The starting design is a nanobody (VHH) set against a PepSY domain-containing protein from Gammaproteobacteria.

Starting design: QLQLVESGGGLVQPGGSLRLSCEASGFTVEDYFMGWYRQAPGKQRELVAYIAVEGETTYADSVKGRFTISRDNAKNTVYLQMNSLRPEDTAIYYCAKLTMRGNRVKDAYWGKGTPVTVSS

Target: MLLLVGSAVGDQPWESLHGEVRRGEVVPLDTILDWLEAHYIGDVLEVEVEREDGYVEYEIKLLGPQGQVVEFEFDGHNGQLMAIEGVRINDMRR

The predicted pose of the binder on its target:
């Protein structure tokens, strides 16, 4: 039991992503990045994939023109923007 | 320091209307899912409506067509327009900043609530 809890907490964030995208379970990252470029000014600094109980979330950090780092959280299954965290976010809206 | 302050509640007759307001401070409502919940005496708090970061809205079946959630990003305020009110809408209404996983609310930061009574 303890081994199952400790070992089976979840997959590594990226291990199964390719298969999930091919099966239509997760929105391709490029779709998310295209949306971001269309709506916000900034350079992509980091992309992270978070998982919990079969849910996939993309977390994308952009570097804004004033040096601000703003994090965008997207639902990986439907591509919906879930939250934006940071400062001077409005200066990055297109 | 995050704060949500609801207002606009009160006593109204069946068939009447009210507009609830939720003024936020410490964060920007445009950047989060924002919602309204309600809690009637002796019942669990239940979702009424939410508005997504991108502006799409979702409603509980019991209020569809009667209630409208909206926001004014310049005032950092979320609204709930309640029309055709019924006695079963009587509750304390709470504004919430929501953390979502898909269609499921994972966590909520609650306001203090504003009471609504629908009675003759």
């Amino acid at each position: 039991m303890l081994l199952l809890v400790g070992s089976a907490v979840g997959d590594q964030p990226w291990e199964s992503l390719h298969g999930e995208v091919r099966r239509g379970e997760v929105v391709p990252l490029d779709t998310i990045l295209d949306w971001l470029e269309a709506h916000y000014i900034g350079d992509v600094l980091e992309v992270e994939v978070e998982r919990e109980d079969g849910y996939v979330e993309y977390e994308i950090k952009l570097l804004g023109p004033q040096g601000q780092v703003v994090e965008f959280e997207f639902d990986g299954h439907n591509g919906q923007l879930m939250a934006i965290e940071g400062v001077r976010i409005n200066d990055m809206r297109r | 320091q995050l704060q949500l302050v609801e207002s606009g509640g009160g006593l109204v007759q069946p068939g009447g209307s009210l507009r609830l307001s939720c003024e936020a401070s410490g964060f920007t409502v445009e950047d989060y899912f924002m919602g309204w919940y309600r809690q009637a005496p002796g019942k669990q708090r239940e979702l009424v409506a939410y508005i997504a970061v991108e502006g799409e809205t979702t409603y509980a079946d019991s209020v569809k067509g009667r209630f409208t959630i909206s926001r004014d990003n310049a005032k950092n305020t979320v609204y709930l327009q309640m029309n055709s009110l019924r006695p079963e809408d009587t509750a304390i209404y709470y504004c919430a900043k929501l953390t979502m996983r898909g269609n499921r609310v994972k966590d909520a930061y609650w306001g203090k609530g504003t009471p609504v009574t629908v009675s003759s």

Numbering runs sequentially along each chain, not by an antibody scheme. The binder's CDR1 and CDR2 loops lie along target Q80 to I84, with binder E30 and D31 forming salt bridges to target R93. From CDR3, M100 rests on target M82, while R101 and K106 reach an acidic patch around target E52. Every structure here, and every gain, loss or tie, is a computational estimate rather than a measurement.

## Mutant 1: D31E

Binder D31 lies against target I84, shares a backbone hydrogen bond with it and pairs with R93. How does D31E change binding?

Prediction: It erodes binding. The mutant cannot be placed reliably on the target. Since the charge is kept, the likely difficulty is where the longer side chain puts it.

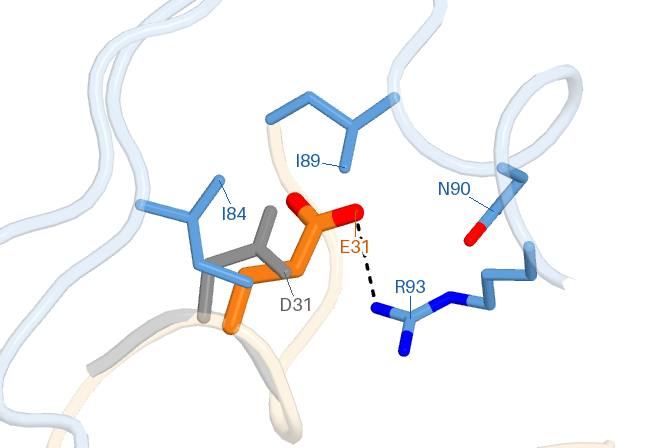
D31E, with the old side chain in gray, the new one in orange and target I84, I89, N90 and R93 in blue. Only one of the repeated predictions is pictured each time, with dashes for its possible hydrogen bonds; some don't hold up in repeat predictions, and the text doesn't count them.

## Mutant 2: F33N

F33 in CDR1 rests on target Q80 and M82. How should F33N rank against the current lead, still the starting design?

Prediction: Far below it. No dependable pose emerges. A small polar amide is probably a poor partner for the greasy target M82.

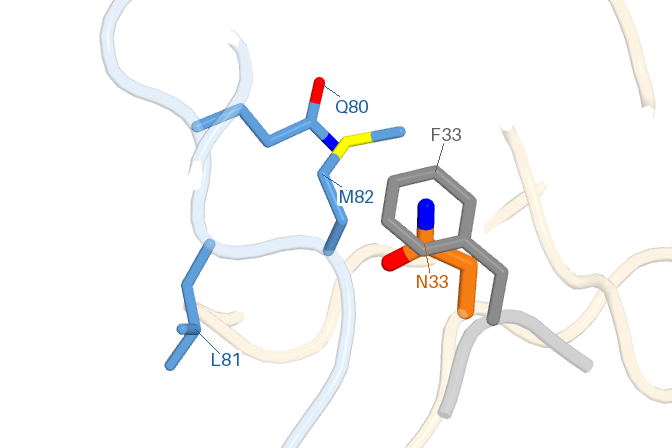
F33N beside target Q80, L81 and M82.

## Mutant 3: A52I

A52 in CDR2 only grazes target Q80. In what direction, if any, would A52I move binding?

Prediction: Sharply downward. The binder's placement becomes uncertain, perhaps because a branched side chain needs more room than this spot offers.

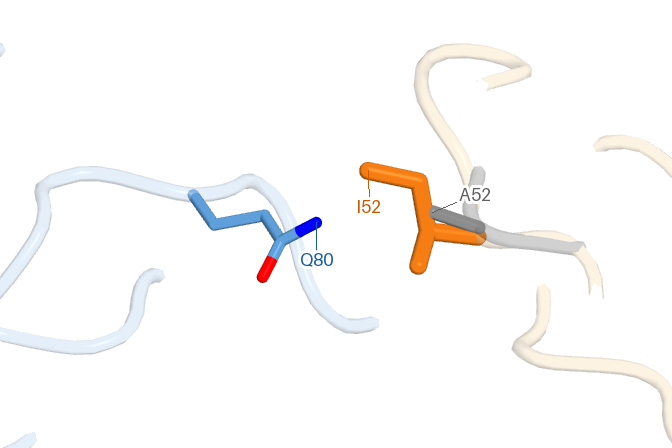
A52I laid onto the earlier design's pose, near target Q80.

## Mutant 4: V105L

V105 in CDR3 has no consistent contact with the target. What does V105L do to binding?

Prediction: It boosts binding. Leucine finds no lasting partner either, so the contacts do not explain the gain. V105L is carried forward.

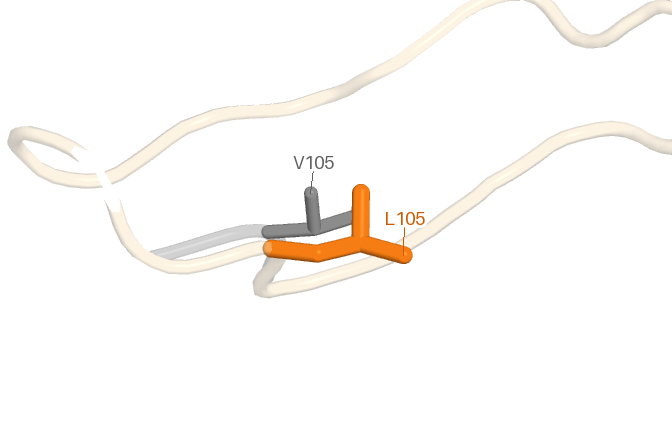
V105L, with no target residue close enough to draw.

## Mutant 5: Y32H, E56D, G102F

Y32 in CDR1 lies on target A83 and E85, hydrogen bonding to the latter. E56 in CDR2 brushes target Q80, and the G102 backbone in CDR3 hydrogen bonds to target D75. Where does Y32H with E56D and G102F rank?

Prediction: Above the current lead. In a shifted pose, F102 lies across target E50, R51, E52, Y55 and E57, with a backbone hydrogen bond to E57. Binder R101 trades target E52 and Y55 for salt bridges to E50 and E59, while binder H32 and D56 make only glancing contact.

The new ring plausibly helps by covering the tyrosine and the carbon stems of the charged residues, though this mutant alone cannot assign credit. All three changes are carried forward.

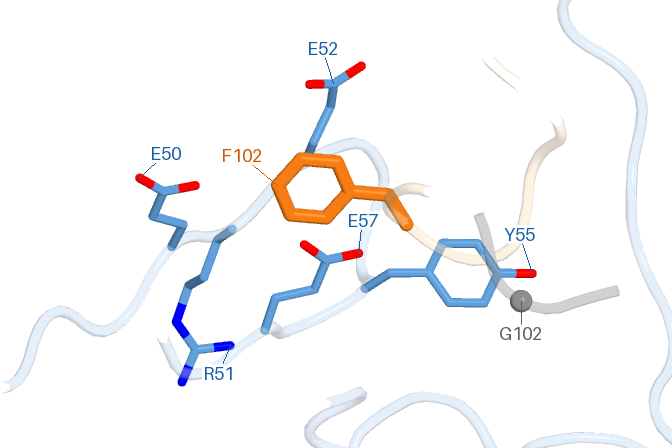
G102F, with the old binder laid onto the new pose, among target E50, R51, E52, Y55 and E57.

## Mutant 6: Y59G, R101Y, K106R

Y59 in CDR2 skims target M1. In CDR3, R101 forms salt bridges with target E50, E57 and E59, and K106 with target E52. Which way, if any, would Y59G, R101Y and K106R move binding?

Prediction: Steeply downward. The pose shifts, Y101 only grazes target E52 and E57, and binder G59 and R106 hold nothing steadily. Lost charge pairing with the acidic patch is the likeliest cause.

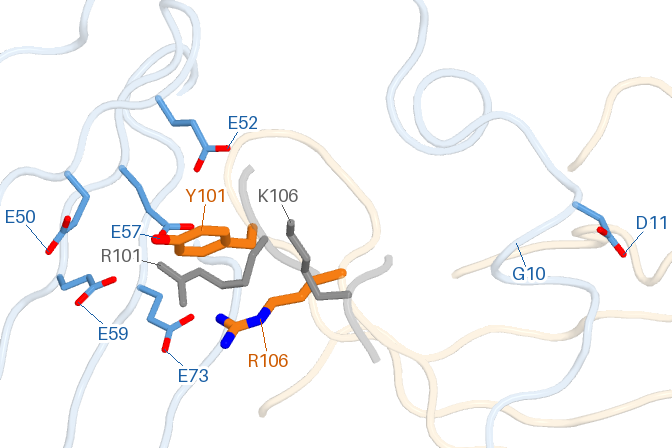
R101Y and K106R near target D11, E50, E52, E57 and E59.

## Mutant 7: N103G

N103 in CDR3 leans on target Y55 and hydrogen bonds to it. How does N103G affect binding?

Prediction: It leaves binding about as is. The binder shifts, and G103 lightly touches target E15 and Y55. The amide's bond may be worth little more than one to water. The current lead keeps N103.

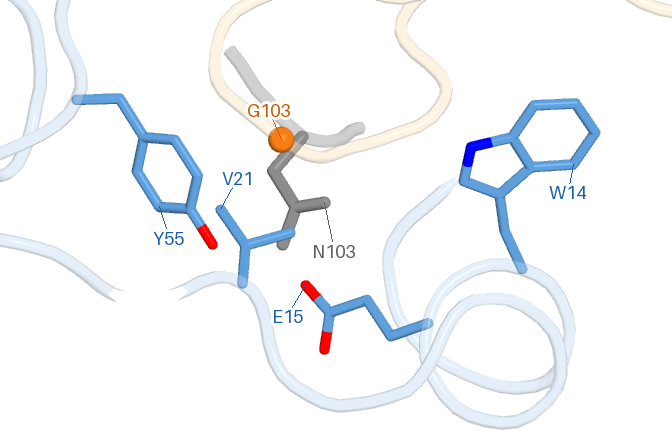
N103G near target W14, E15, V21 and Y55.

## Mutant 8: T58M, M100Y, R101S

T58 in CDR2 brushes target M1, while in CDR3 M100 rests on target M82 and R101 pairs with the glutamates. How should T58M with M100Y and R101S rank?

Prediction: Far below the current lead. In the shifted pose, M58 reaches target W14 and Y100 still covers target M82, but S101 offers only a hydrogen bond to target E57. The added packing apparently cannot replace arginine's salt bridges, though the other changes may carry their own cost.

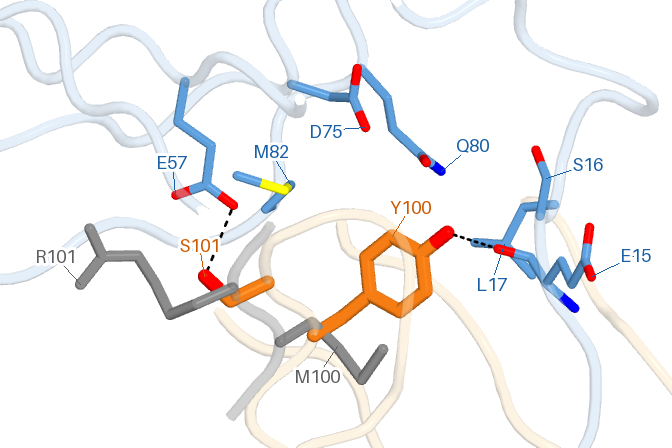
M100Y and R101S near target L17, E57, D75 and M82.

## Mutant 9: E54F, Y59M, D107W

In CDR2, E54 sits against target L81 and hydrogen bonds to its backbone, and Y59 grazes target M1. D107 in CDR3 has no regular partner. In what direction, if any, would E54F, Y59M and D107W move binding?

Prediction: Far downward. As the binder shifts, F54 meets target W35, Q80 and L81, M59 skims target L17, and W107 finds target A8. Binder E30 stops packing against target R93. Phenylalanine cannot make the old hydrogen bond, which may matter more than the extra hydrophobic contact.

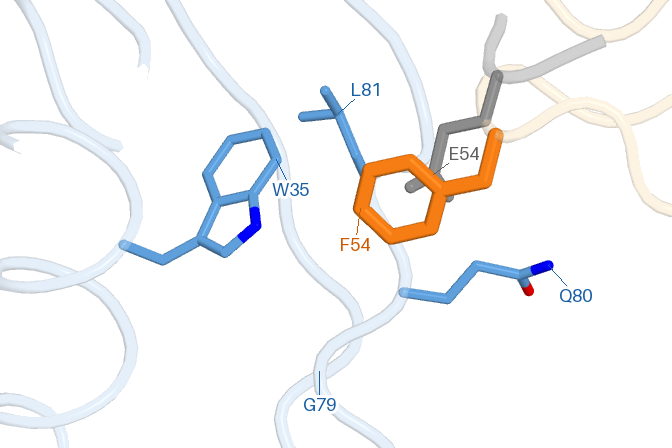
E54F beside target W35, G79, Q80 and L81.

## Mutant 10: F33V, Y50W, F102W

Binder F33 touches target M82, Y50 in CDR2 has no lasting contact, and F102 covers the patch around target Y55. How do F33V, Y50W and F102W change binding?

Prediction: They erode it severely. No trustworthy pose is found. Tryptophan may be too bulky at either site, or valine may fit poorly, but the effects cannot be separated.

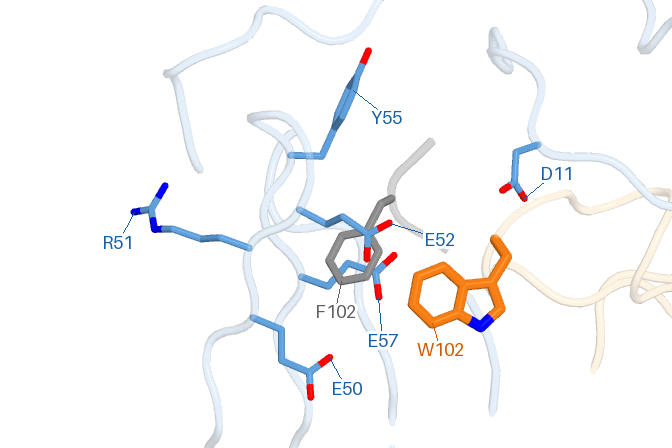
F102W laid onto the earlier design's pose, near target E50, R51, E52, Y55 and E57.

## Mutant 11: F33Y, D56Q, R101Y

Binder F33 sits on target M82, D56 brushes target Q80, and R101 bridges to the acidic patch. Where does F33Y with D56Q and R101Y rank?

Prediction: Far below the current lead. Its placement is too uncertain to read contacts from. Removing the positive charge at 101 is again a reasonable suspect.

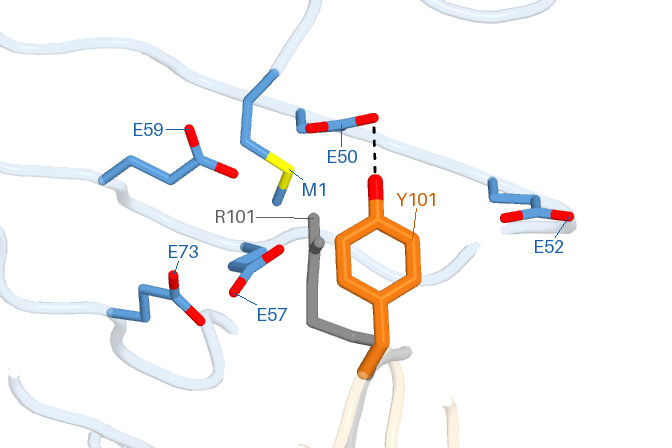
R101Y near target E50, E52, E57, E59 and E73.

## Mutant 12: F33G, T58P, N103V

Binder F33 contacts target M82, T58 grazes target M1, and N103 hydrogen bonds to target Y55. Which way, if any, would F33G, T58P and N103V take binding?

Prediction: Sharply downward. The binder sits in a different pose, with G33 just reaching target E85, P58 on target I84, and V103 on target E73 and A83. Losing the ring and altering backbone flexibility may together undo the earlier fit.

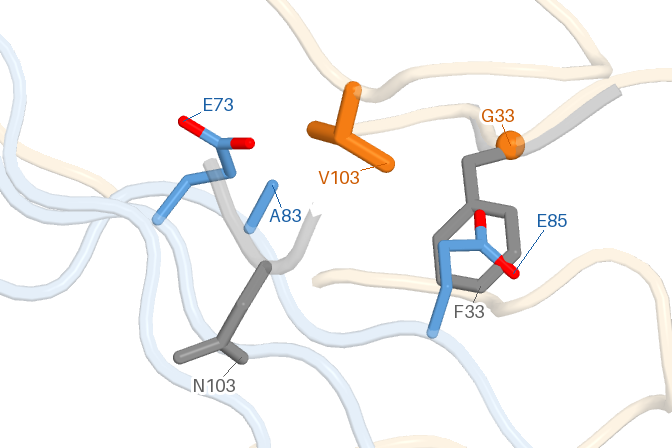
N103V and F33G, with the old binder laid onto the new pose, near target E73, A83 and E85.

## Mutant 13: T57F

T57 in CDR2 makes no sustained contact with the target. What does T57F do to binding?

Prediction: It erodes binding greatly. F57 has no partner either, yet the pose shifts and binder E54 loses its hydrogen bond to the target L81 backbone. The ring may act indirectly, by disturbing CDR2.

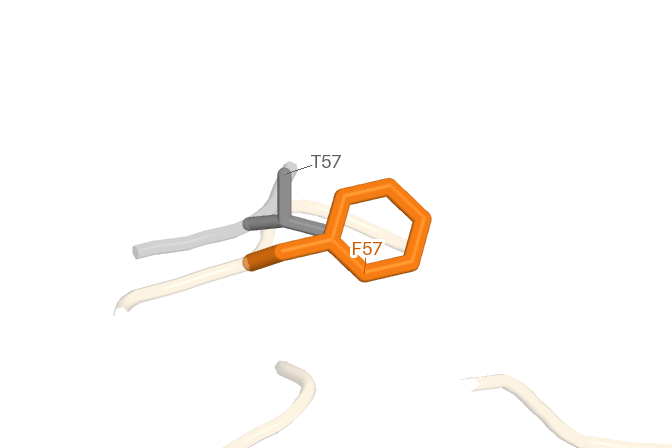
T57F, with no target residue near enough to show.

## Mutant 14: F102G, N103G, L105V

In CDR3, F102 spans the acidic patch, N103 holds target Y55, and L105 has no fixed partner. How should F102G with N103G and L105V rank?

Prediction: Below the current lead. The binder shifts, the G102 backbone bonds to target D75, G103 grazes that residue, and V105 stays unengaged. Binder R101 leaves target E50 and returns to E52 and Y55. This largely reverses the rearrangement in mutant 5, suggesting that the ring helps position the loop.

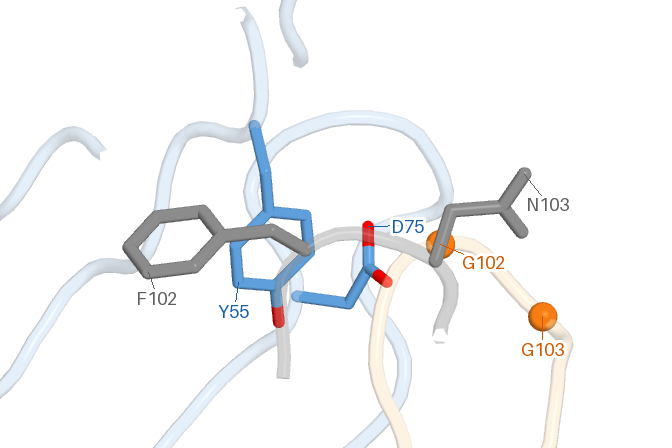
F102G and N103G, with the old binder laid onto the new pose, near target Y55 and D75.

## Mutant 15: Y50I, R104K, K106N

Binder Y50 has no consistent contact. In CDR3, R104 forms a salt bridge with target D53, and K106 with target E52. In what direction, if any, would Y50I, R104K and K106N move binding?

Prediction: Steeply downward. The pose shifts and K104 keeps the bridge to target D53, but neither I50 nor N106 engages the target. The lost charge at 106 may contribute, as may altered packing within the binder at 50.

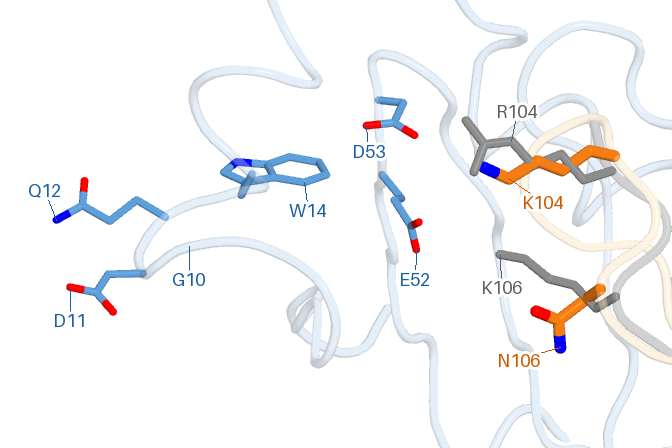
R104K and K106N near target D11, W14, E52 and D53.

## Mutant 16: D31Y, F33P, D56E

Binder D31 holds target I84 and R93, F33 rests on target M82, and D56 skims target Q80. How do D31Y, F33P and D56E change binding?

Prediction: They leave it roughly as is. In a shifted pose, Y31 keeps the backbone bond to target I84, lies against I84, I89 and N90, and hydrogen bonds to N90 and R93. Binder P33 and E56 touch only lightly, M100 leaves target M82, and K106 loses target E52. The tyrosine's gains may offset these losses. None of the changes is kept.

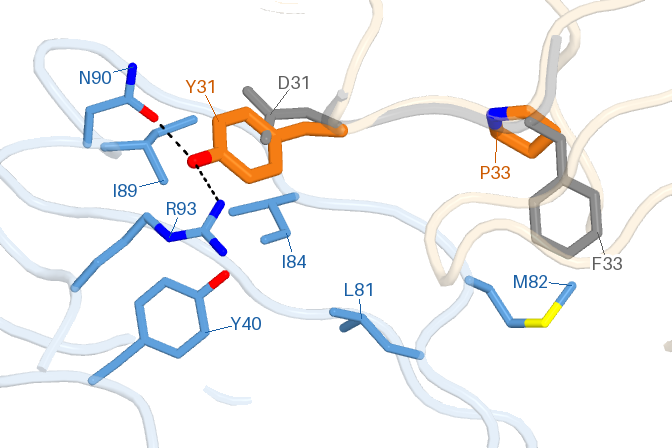
D31Y and F33P near target M82, I84, I89, N90 and R93.

## Mutant 17: M100I

M100 in CDR3 lies against target M82. Where does M100I rank?

Prediction: Above the current lead. I100 keeps target M82 and adds W14, which binder L98 now touches too. Binder R101 gains a salt bridge to target E73, and R104 switches from target D53 to D11. The stiffer, branched side chain probably helps gather a compact hydrophobic cluster. M100I is carried forward.

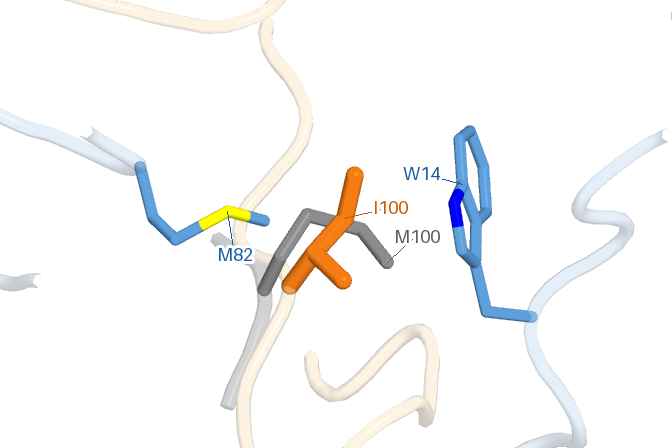
M100I with target W14 and M82.

## Mutant 18: F102G

Binder F102 covers target E50, R51, E52, Y55 and E57, and its backbone bonds to E57. Which way, if any, would F102G alone move binding?

Prediction: Far downward. G102 merely brushes target Y55 and D75, the pose shifts, and binder R101 loses its bridges to target E50 and E59. With this change isolated, the ring appears both to supply packing and to aim the neighbouring arginine. F102 stays.

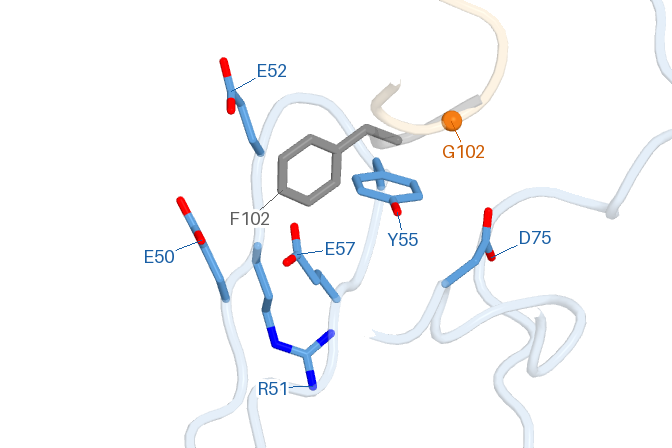
F102G near target E50, R51, E52, Y55, E57 and D75.

## What this target wants

The best design is mutant 17, which carries Y32H, E56D, M100I, G102F and V105L and is predicted to bind far better than the start.

Final design: QLQLVESGGGLVQPGGSLRLSCEASGFTVEDHFMGWYRQAPGKQRELVAYIAVEGDTTYADSVKGRFTISRDNAKNTVYLQMNSLRPEDTAIYYCAKLTIRFNRLKDAYWGKGTPVTVSS

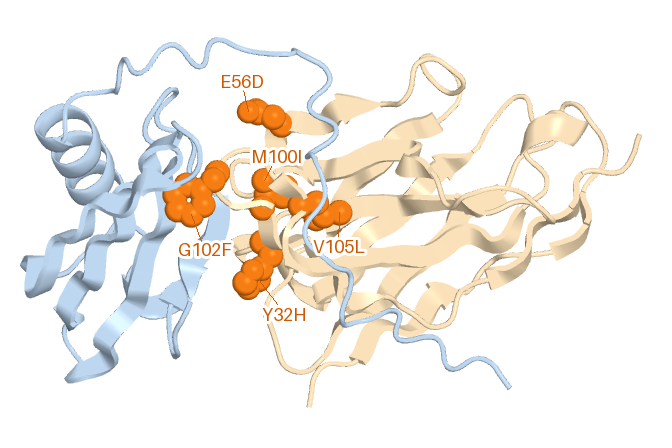
The whole final complex, with the target pale blue, the binder pale orange and side chains that differ from the start as orange spheres.

The predictions favor a CDR3 that brings positive charge and a ring to the acidic patch: arginine at 101 for target E50, E57, E59 and E73, with phenylalanine at 102 beside it. Binder R104 and K106 add salt bridges around target D11 and E52. Isoleucine is favored at 100, where it touches target M82 and joins binder Y50, L98 and L105 around target W14.

Along target L81 to I84, the predictions favor keeping the hydrogen bonds from binder D31 and E54 to the target backbone, and the hydrophobic contact of binder F33 and V53. Acidic E30 and D31 suit target R93, although tyrosine at 31 with proline at 33 is tolerated in one combination. Binder position 103 tolerates glycine.

The changes to avoid are those that strip the charge from 101 or the ring from 102, put glutamate at 31 or asparagine at 33, or add bulk at binder 52 or 57, where predicted binding falls sharply even though the original residues have little or no contact with the target.